# Nanobody substitutions at the interface with a Rhizoctonia solani Cyanovirin-N domain-containing protein

The target was a Cyanovirin-N domain-containing protein from Rhizoctonia solani.

Target sequence: MPDLRSFDTCQNMRIKQYNWLVATTTTHSGQEAESEIDLNEFIGMGGVKAYWGGRNLSLFSTHLRMDGTVLQFTMVKMSGPKYDPIIEYEDGSINLKEHIWVDHEGKLVYVS

Starting nanobody, numbered sequentially: EVQLVESGGGLVQAGGSLRLSCVASGIDSDENALAWYRQPPGNERDWVATIFRVYTFYADSVKGRFTVSRDNAKNTLYLQMNSLEPEDTATYYCWDYYEKIWGQGTLVTVSS

Co-folded model of the target and the binder:
């Protein structure tokens, strides 16, 4: 297996510009680094839930924020006639340590 | 302290154009679904257009003539109104679907 470390080892996890996870990571040798990864490349929104392996999470959600390793967000559901849309909100979360790891160089990586 | 402030209304001849602005404070305008509504004199408030992320929606009566957009750097929602008709005369309000707040409105009068 690759020598990947848990996302739990990161500090200062936060969201920038709606869809970028940013964290302070540690290289294998113990040096601190800052790394970013685009959540829109591997998380999508399907109906009533976020899911891994999709795309464009932030186009269907708002108020993305981190609580430890857990991404919190508000799903935006648009329905009704296209001439008078109904906008509904539902809070959701997804634990990023399920698929986000730190590689040998301290980079955040998605592992499917 | 979330506020929406409309401006840009005025008197215009039929066939003319106006651009309305709605400046948001206390929120990032791209975080929430936002809308334009209008209230003709003596009538109910009618939906005009909605924007969320890259998605836009329009009432049939304005489609092709009005364009909703936003400028994230200025935290501002716009409504470009072209080919104005006397039936477009109304007080125009912006609406934030998440915060559930209205602006104070800006009056548009279209003369024949």
């Amino acid at each position: 297996m690759p020598d990947l470390r848990s996302f739990d080892t990161c500090q200062n996890m936060r969201i920038k510009q709606y869809n970028w996870l940013v964290a302070t990571t540690t290289t294998h040798s113990g040096q601190e680094a800052e790394s970013e990864i685009d959540l829109n490349e591997f998380i999508g929104m399907g109906g009533v839930k976020a899911y891994w392996g999709g795309r464009n999470l932030s186009l269907f959600s708002t108020h993305l924020r981190m609580d430890g390793t857990v991404l919190q967000f508000t799903m935006v559901k648009m329905s009704g006639p296209k001439y008078d849309p109904i906008i509904e909100y539902e809070d959701g979360s997804i634990n990023l340590k399920e698929h986000i790891w730190v590689d040998h160089e301290g980079k955040l990586v998605y592992v499917s | 302290e979330v506020q929406l402030v409309e401006s840009g209304g005025g008197l215009v001849q039929a066939g003319g154009s106006l651009r309305l602005s709605c400046v948001a404070s206390g929120i990032d305008s791209d975080e929430n679904a936002l809308a334009w509504y209008r209230q003709p004199p003596g009538n109910e408030r009618d939906w005009v257009a909605t924007i969320f992320r890259v998605y836009t929606f329009y009432a049939d009566s304005v489609k092709g003539r009005f364009t909703v957009s936003r400028d994230n750097a200025k935290n501002t929602l716009y409504l470009q109104m072209n080919s104005l008709e006397p039936e477009d005369t109304a007080t125009y309000y912006c609406w934030d679907y998440y915060e559930k707040i209205w602006g104070q409105g800006t009056l548009v009068t279209v003369s024949s």

All structures and outcomes here reflect a computational prediction of the interface, and none was measured in a laboratory.

## CDR1 and CDR2 along the target surface

Changing the binder's asparagine 32 to threonine, in CDR1, was predicted to be neutral. Asn32 had only grazed target Thr62 and His63, and threonine was similarly marginal against Thr62 and Tyr89. The starting design remained the current lead.

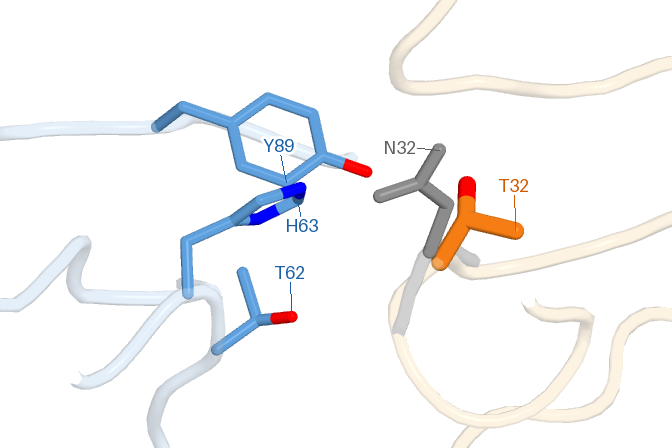
Asparagine 32 (old side chain, gray) to threonine (new, orange), with target Thr62, His63 and Tyr89 in blue. Throughout, dashed lines are the polar contacts of just the one model drawn; the discussion ignores those that don't recur across predictions.

In CDR2, the arginine 53 to valine mutant scored below the current lead. Arg53 had rested against target Tyr18 and Leu59 and hydrogen-bonded to the backbone of Ser58 and Ser61. A valine side chain cannot make such bonds, although the mutant gave no reliable pose to inspect.

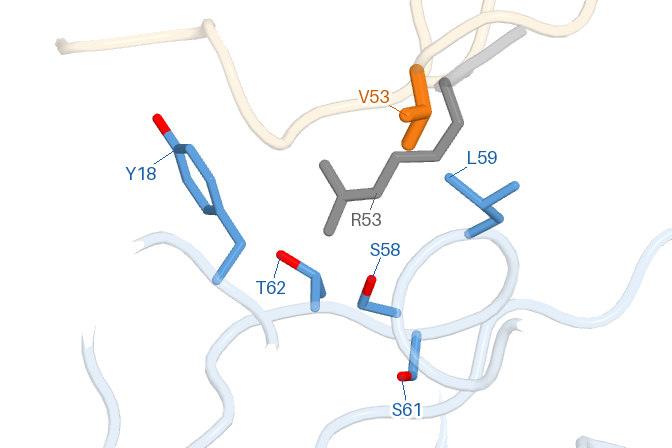
Arginine 53 to valine, with target Tyr18, Ser58, Leu59 and Ser61.

Substituting arginine 53 to proline was also predicted to diminish binding. The binder could not be placed with confidence. Proline lacks arginine's reach and hydrogen-bond donors, and may also have strained the loop.

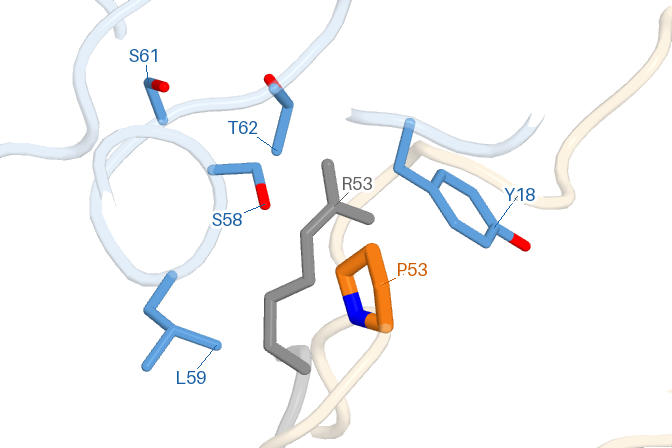
Arginine 53 to proline, with target Tyr18, Ser58, Leu59 and Ser61.

With tyrosine 55 to arginine, in CDR2, predicted affinity rose, and this mutant became the current lead. Tyrosine had lain against target Leu59, Phe60 and Met78. Arginine kept Phe60 and hydrogen-bonded to the Leu59 backbone, which may have outweighed the loss of Met78 contact both here and at binder Phe52.

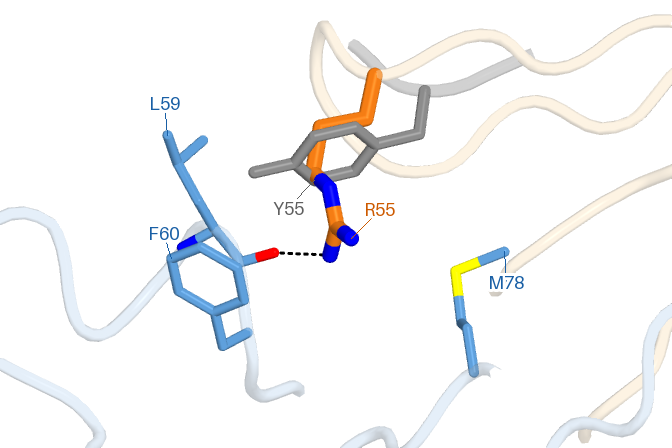
Tyrosine 55 to arginine, with target Leu59, Phe60 and Met78.

Changing phenylalanine 57 to methionine, also in CDR2, left predicted affinity about the same and was not carried forward. Methionine preserved the contact with target Met78 and added Pro85, suggesting that either hydrophobic side chain could serve.

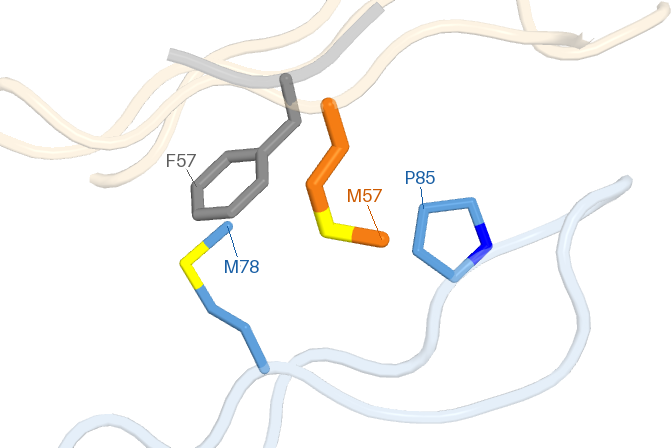
Phenylalanine 57 to methionine, with target Met78 and Pro85.

## The CDR3 tyrosines and the other loops

The tyrosine 97 to leucine mutant, in CDR3, was expected to be a weaker binder. Tyrosine had packed against Ile87 on a target strand, while leucine reached both Ile87 and Tyr89. These contacts did not explain the decline.

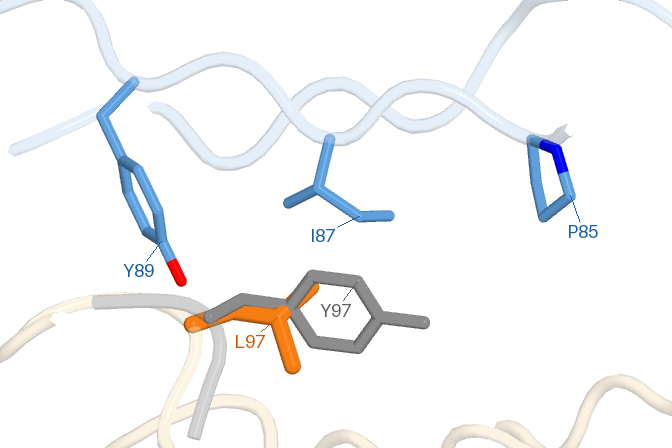
Tyrosine 97 to leucine, with target Pro85, Ile87 and Tyr89.

The adjacent substitution, tyrosine 98 to valine, was predicted to be deleterious. Valine still met target Tyr89 but lost the backbone hydrogen bond to it and the packing against His63, probably being too short to span both. New contacts from binder Val54 and Arg55 to target Leu59 did not compensate.

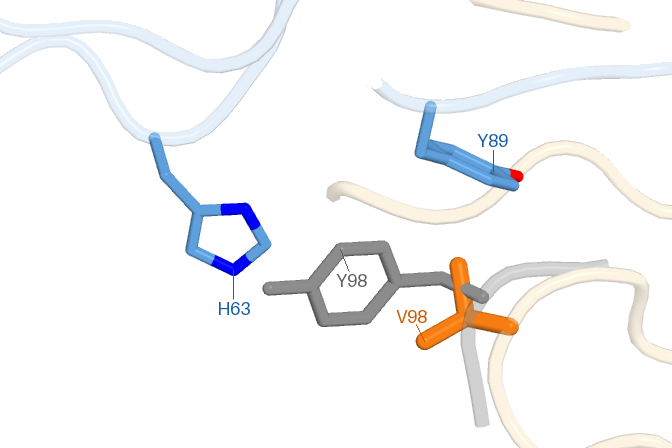
Tyrosine 98 to valine, with target His63 and Tyr89.

Back in CDR2, arginine 53 to isoleucine scored far below the current lead. No dependable pose emerged. Hydrophobic bulk apparently could not replace a side chain that both packed against the target and bonded to its backbone at Ser58 and Ser61.

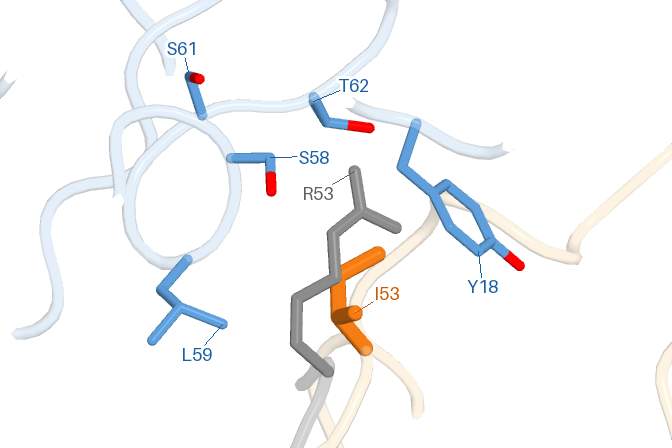
Arginine 53 to isoleucine, with target Tyr18, Ser58, Leu59 and Ser61.

On changing phenylalanine 52 to tyrosine, in CDR2, predicted affinity fell sharply. The phenyl ring had nestled among target Phe60, Ser61, Thr62 and Val76. An added hydroxyl may have lacked room or a polar partner there, but the mutant's placement was too uncertain to tell.

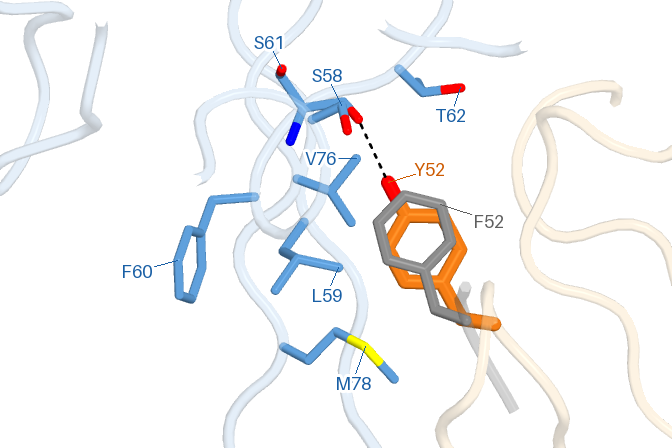
Phenylalanine 52 to tyrosine, with target residues including Phe60, Ser61, Thr62 and Val76.

In CDR1, alanine 33 to proline was predicted to boost binding and joined Arg55 in the current lead. Alanine had only brushed target Ile87 and Tyr89, whereas proline packed against Ile87. Binder Val54 also gained contact with target Leu59, and binder Tyr97 a backbone hydrogen bond to target Tyr89. The ring may have filled a small gap while steadying the loop.

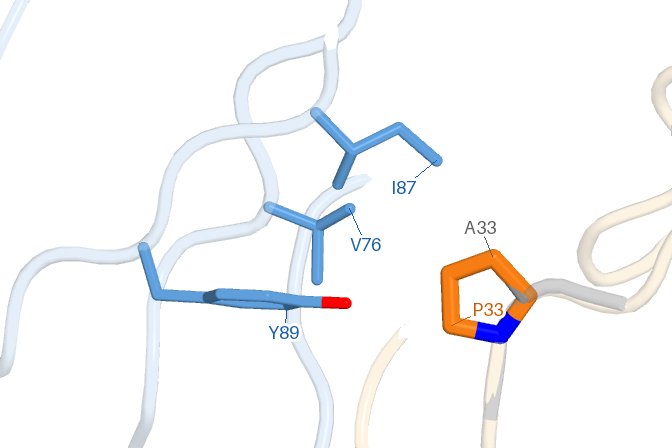
Alanine 33 to proline, with target Val76, Ile87 and Tyr89.

The CDR3 mutant tyrosine 98 to isoleucine scored below this new lead. Like valine, isoleucine kept the packing against target Tyr89 but lost His63 and the backbone hydrogen bond, again suggesting a need for the ring's reach. An added contact between binder Asp60 and target Lys82 did not offset this.

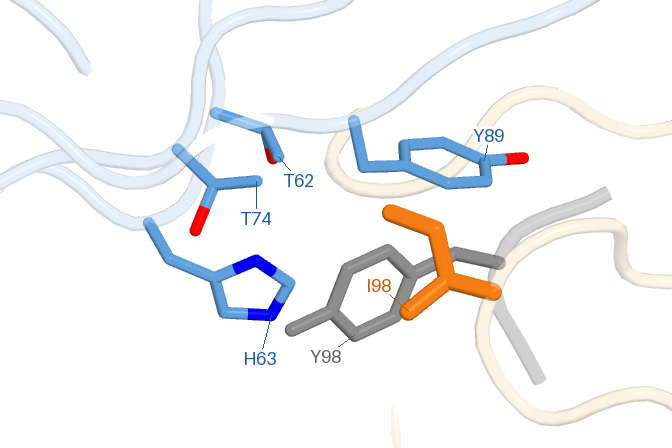
Tyrosine 98 to isoleucine, with target Thr62, His63, Thr74 and Tyr89.

Changing tyrosine 97 to tryptophan was predicted to diminish binding. Both residues packed against target Ile87 and made a backbone hydrogen bond to Tyr89, so the contacts left the difference unexplained.

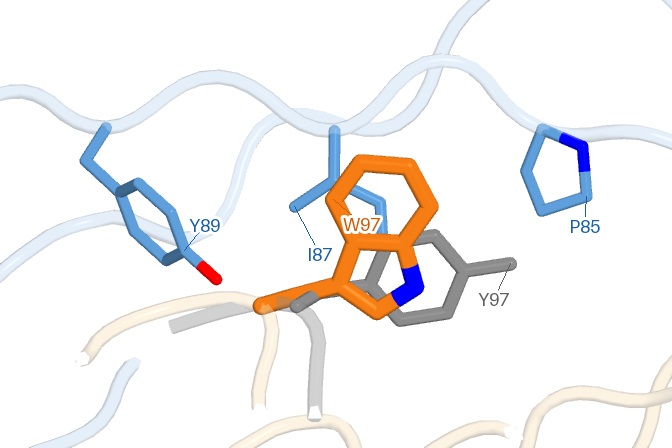
Tyrosine 97 to tryptophan, with target Pro85, Ile87 and Tyr89.

## CDR1 around target Tyr18, Thr62 and His63

With aspartate 28 to threonine, predicted affinity fell. Aspartate had lightly touched target Tyr18, and threonine made no consistent contact. Binder Asp30 and Asn72 gained hydrogen bonds to Tyr18, but binder Tyr97 lost its backbone bond to target Tyr89, suggesting a shift beyond CDR1.

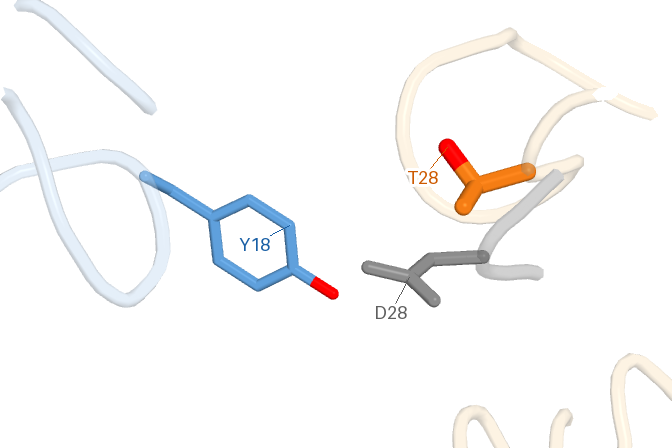
Aspartate 28 to threonine, with target Tyr18.

The aspartate 28 to isoleucine mutant was expected to be a much weaker binder. Isoleucine likewise found no steady partner. Binder Asp30 again bonded to target Tyr18, while Tyr97 lost its bond to target Tyr89 and Val54 parted from target Leu59. Both branched replacements may have altered how the binder sat.

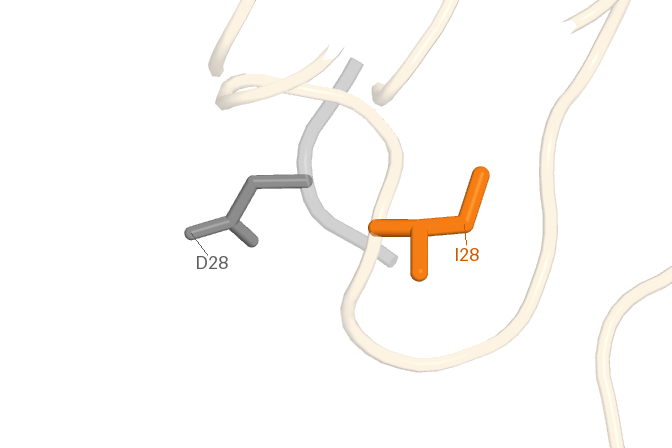
Aspartate 28 to isoleucine, with the old binder overlaid on the new pose and no target residue near enough to draw.

Substituting aspartate 30 to glycine was predicted to be beneficial, and the mutant became the current lead. Glycine gave up most of aspartate's packing against target Tyr18, but binder Asp28 now hydrogen-bonded to that tyrosine, and binder Phe57 reached target Pro81. Extra room or backbone freedom may have let Asp28 approach.

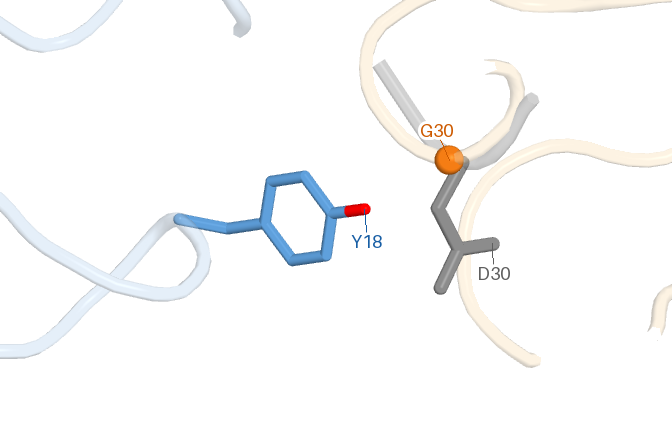
Aspartate 30 to glycine, with target Tyr18.

From that lead, glycine 30 to phenylalanine lowered predicted affinity. The ring restored packing against target Tyr18, so the cost may have lain in loop conformation, which the contacts did not reveal.

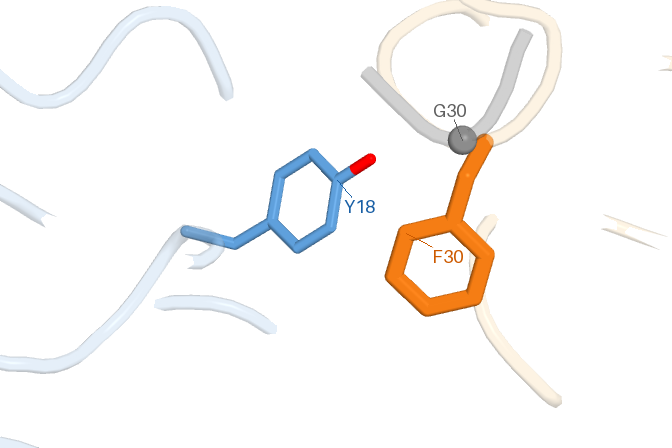
Glycine 30 to phenylalanine, with target Tyr18.

The asparagine 32 to histidine mutant scored above the current lead and replaced it. Histidine, like asparagine, only skimmed target Thr62 and His63, but binder Phe52 gained packing against target Ser61, and binder Arg55 against target Leu59. The benefit was probably indirect, and threonine had shown none in the starting design.

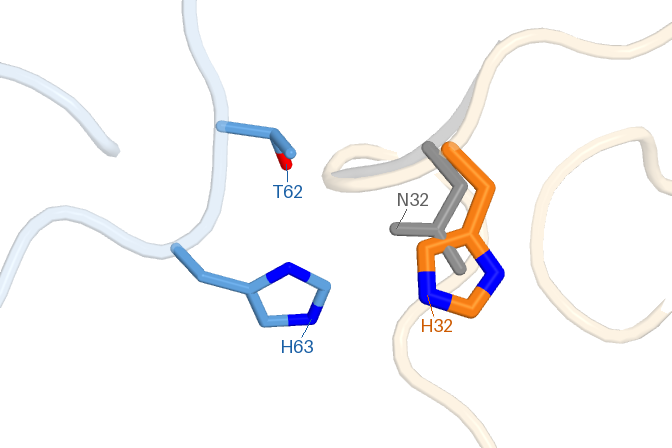
Asparagine 32 to histidine, with target Thr62 and His63.

Changing glycine 30 to leucine was predicted to be deleterious. Leucine lay against target Tyr18, which glycine had scarcely reached, while binder Arg55 lost its packing against target Leu59. As with aspartate and phenylalanine, a side chain here seemed to cost more than its contact returned.

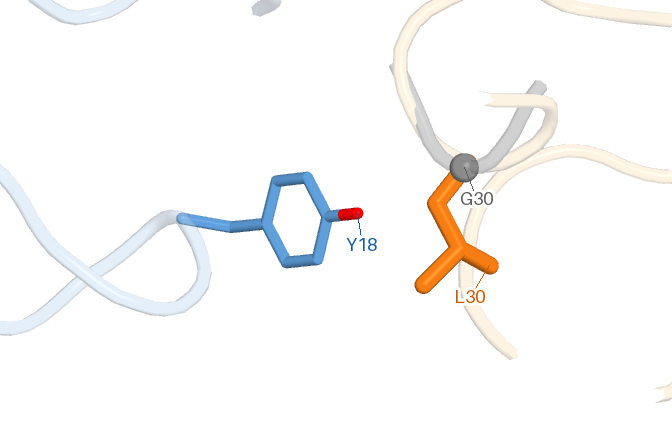
Glycine 30 to leucine, with target Tyr18.

## The interface as a whole

The best design combined tyrosine 55 to arginine, alanine 33 to proline, aspartate 30 to glycine and asparagine 32 to histidine. It scored far above the starting nanobody, and its interface was predicted with confidence.

Final sequence: EVQLVESGGGLVQAGGSLRLSCVASGIDSGEHPLAWYRQPPGNERDWVATIFRVRTFYADSVKGRFTVSRDNAKNTLYLQMNSLEPEDTATYYCWDYYEKIWGQGTLVTVSS

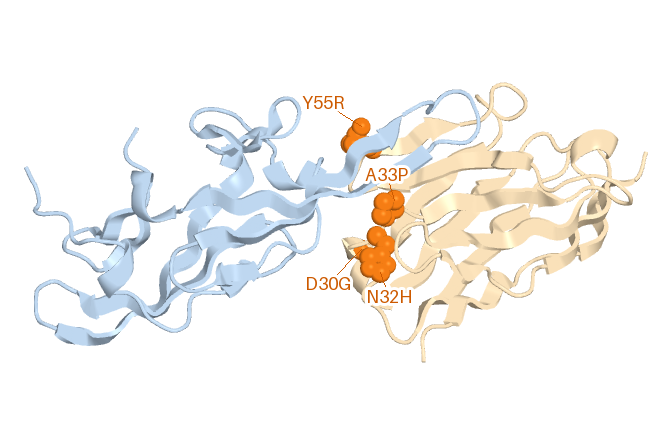
The whole final complex, with the target pale blue, the binder pale orange and the substituted side chains as orange spheres.

The predictions favored a binder that offers hydrogen bonds to the target's backbone between Ser58 and His63. Arginines at binder positions 53 and 55 did so, as did Glu31, which was never varied. Beside them, the preferred packing came from phenylalanine at 52, proline at 33 and tyrosines at 97 and 98, the last three covering target Ile87, Tyr89 and His63. Position 57 accepted phenylalanine or methionine. Framework Tyr37 and Trp47, also untested, met the target loop spanning Pro81 to Pro85. In CDR1, the predictions favored aspartate at 28 facing target Tyr18, glycine at 30 and histidine at 32.

They disfavored nonpolar replacements for Arg53, a hydroxyl on Phe52, branched aliphatic residues at 97 or 98, tryptophan at 97, threonine or isoleucine at 28, and bulk at 30. Added contact at the substituted position did not by itself raise predicted affinity, and every retained substitution also changed contacts elsewhere in the interface.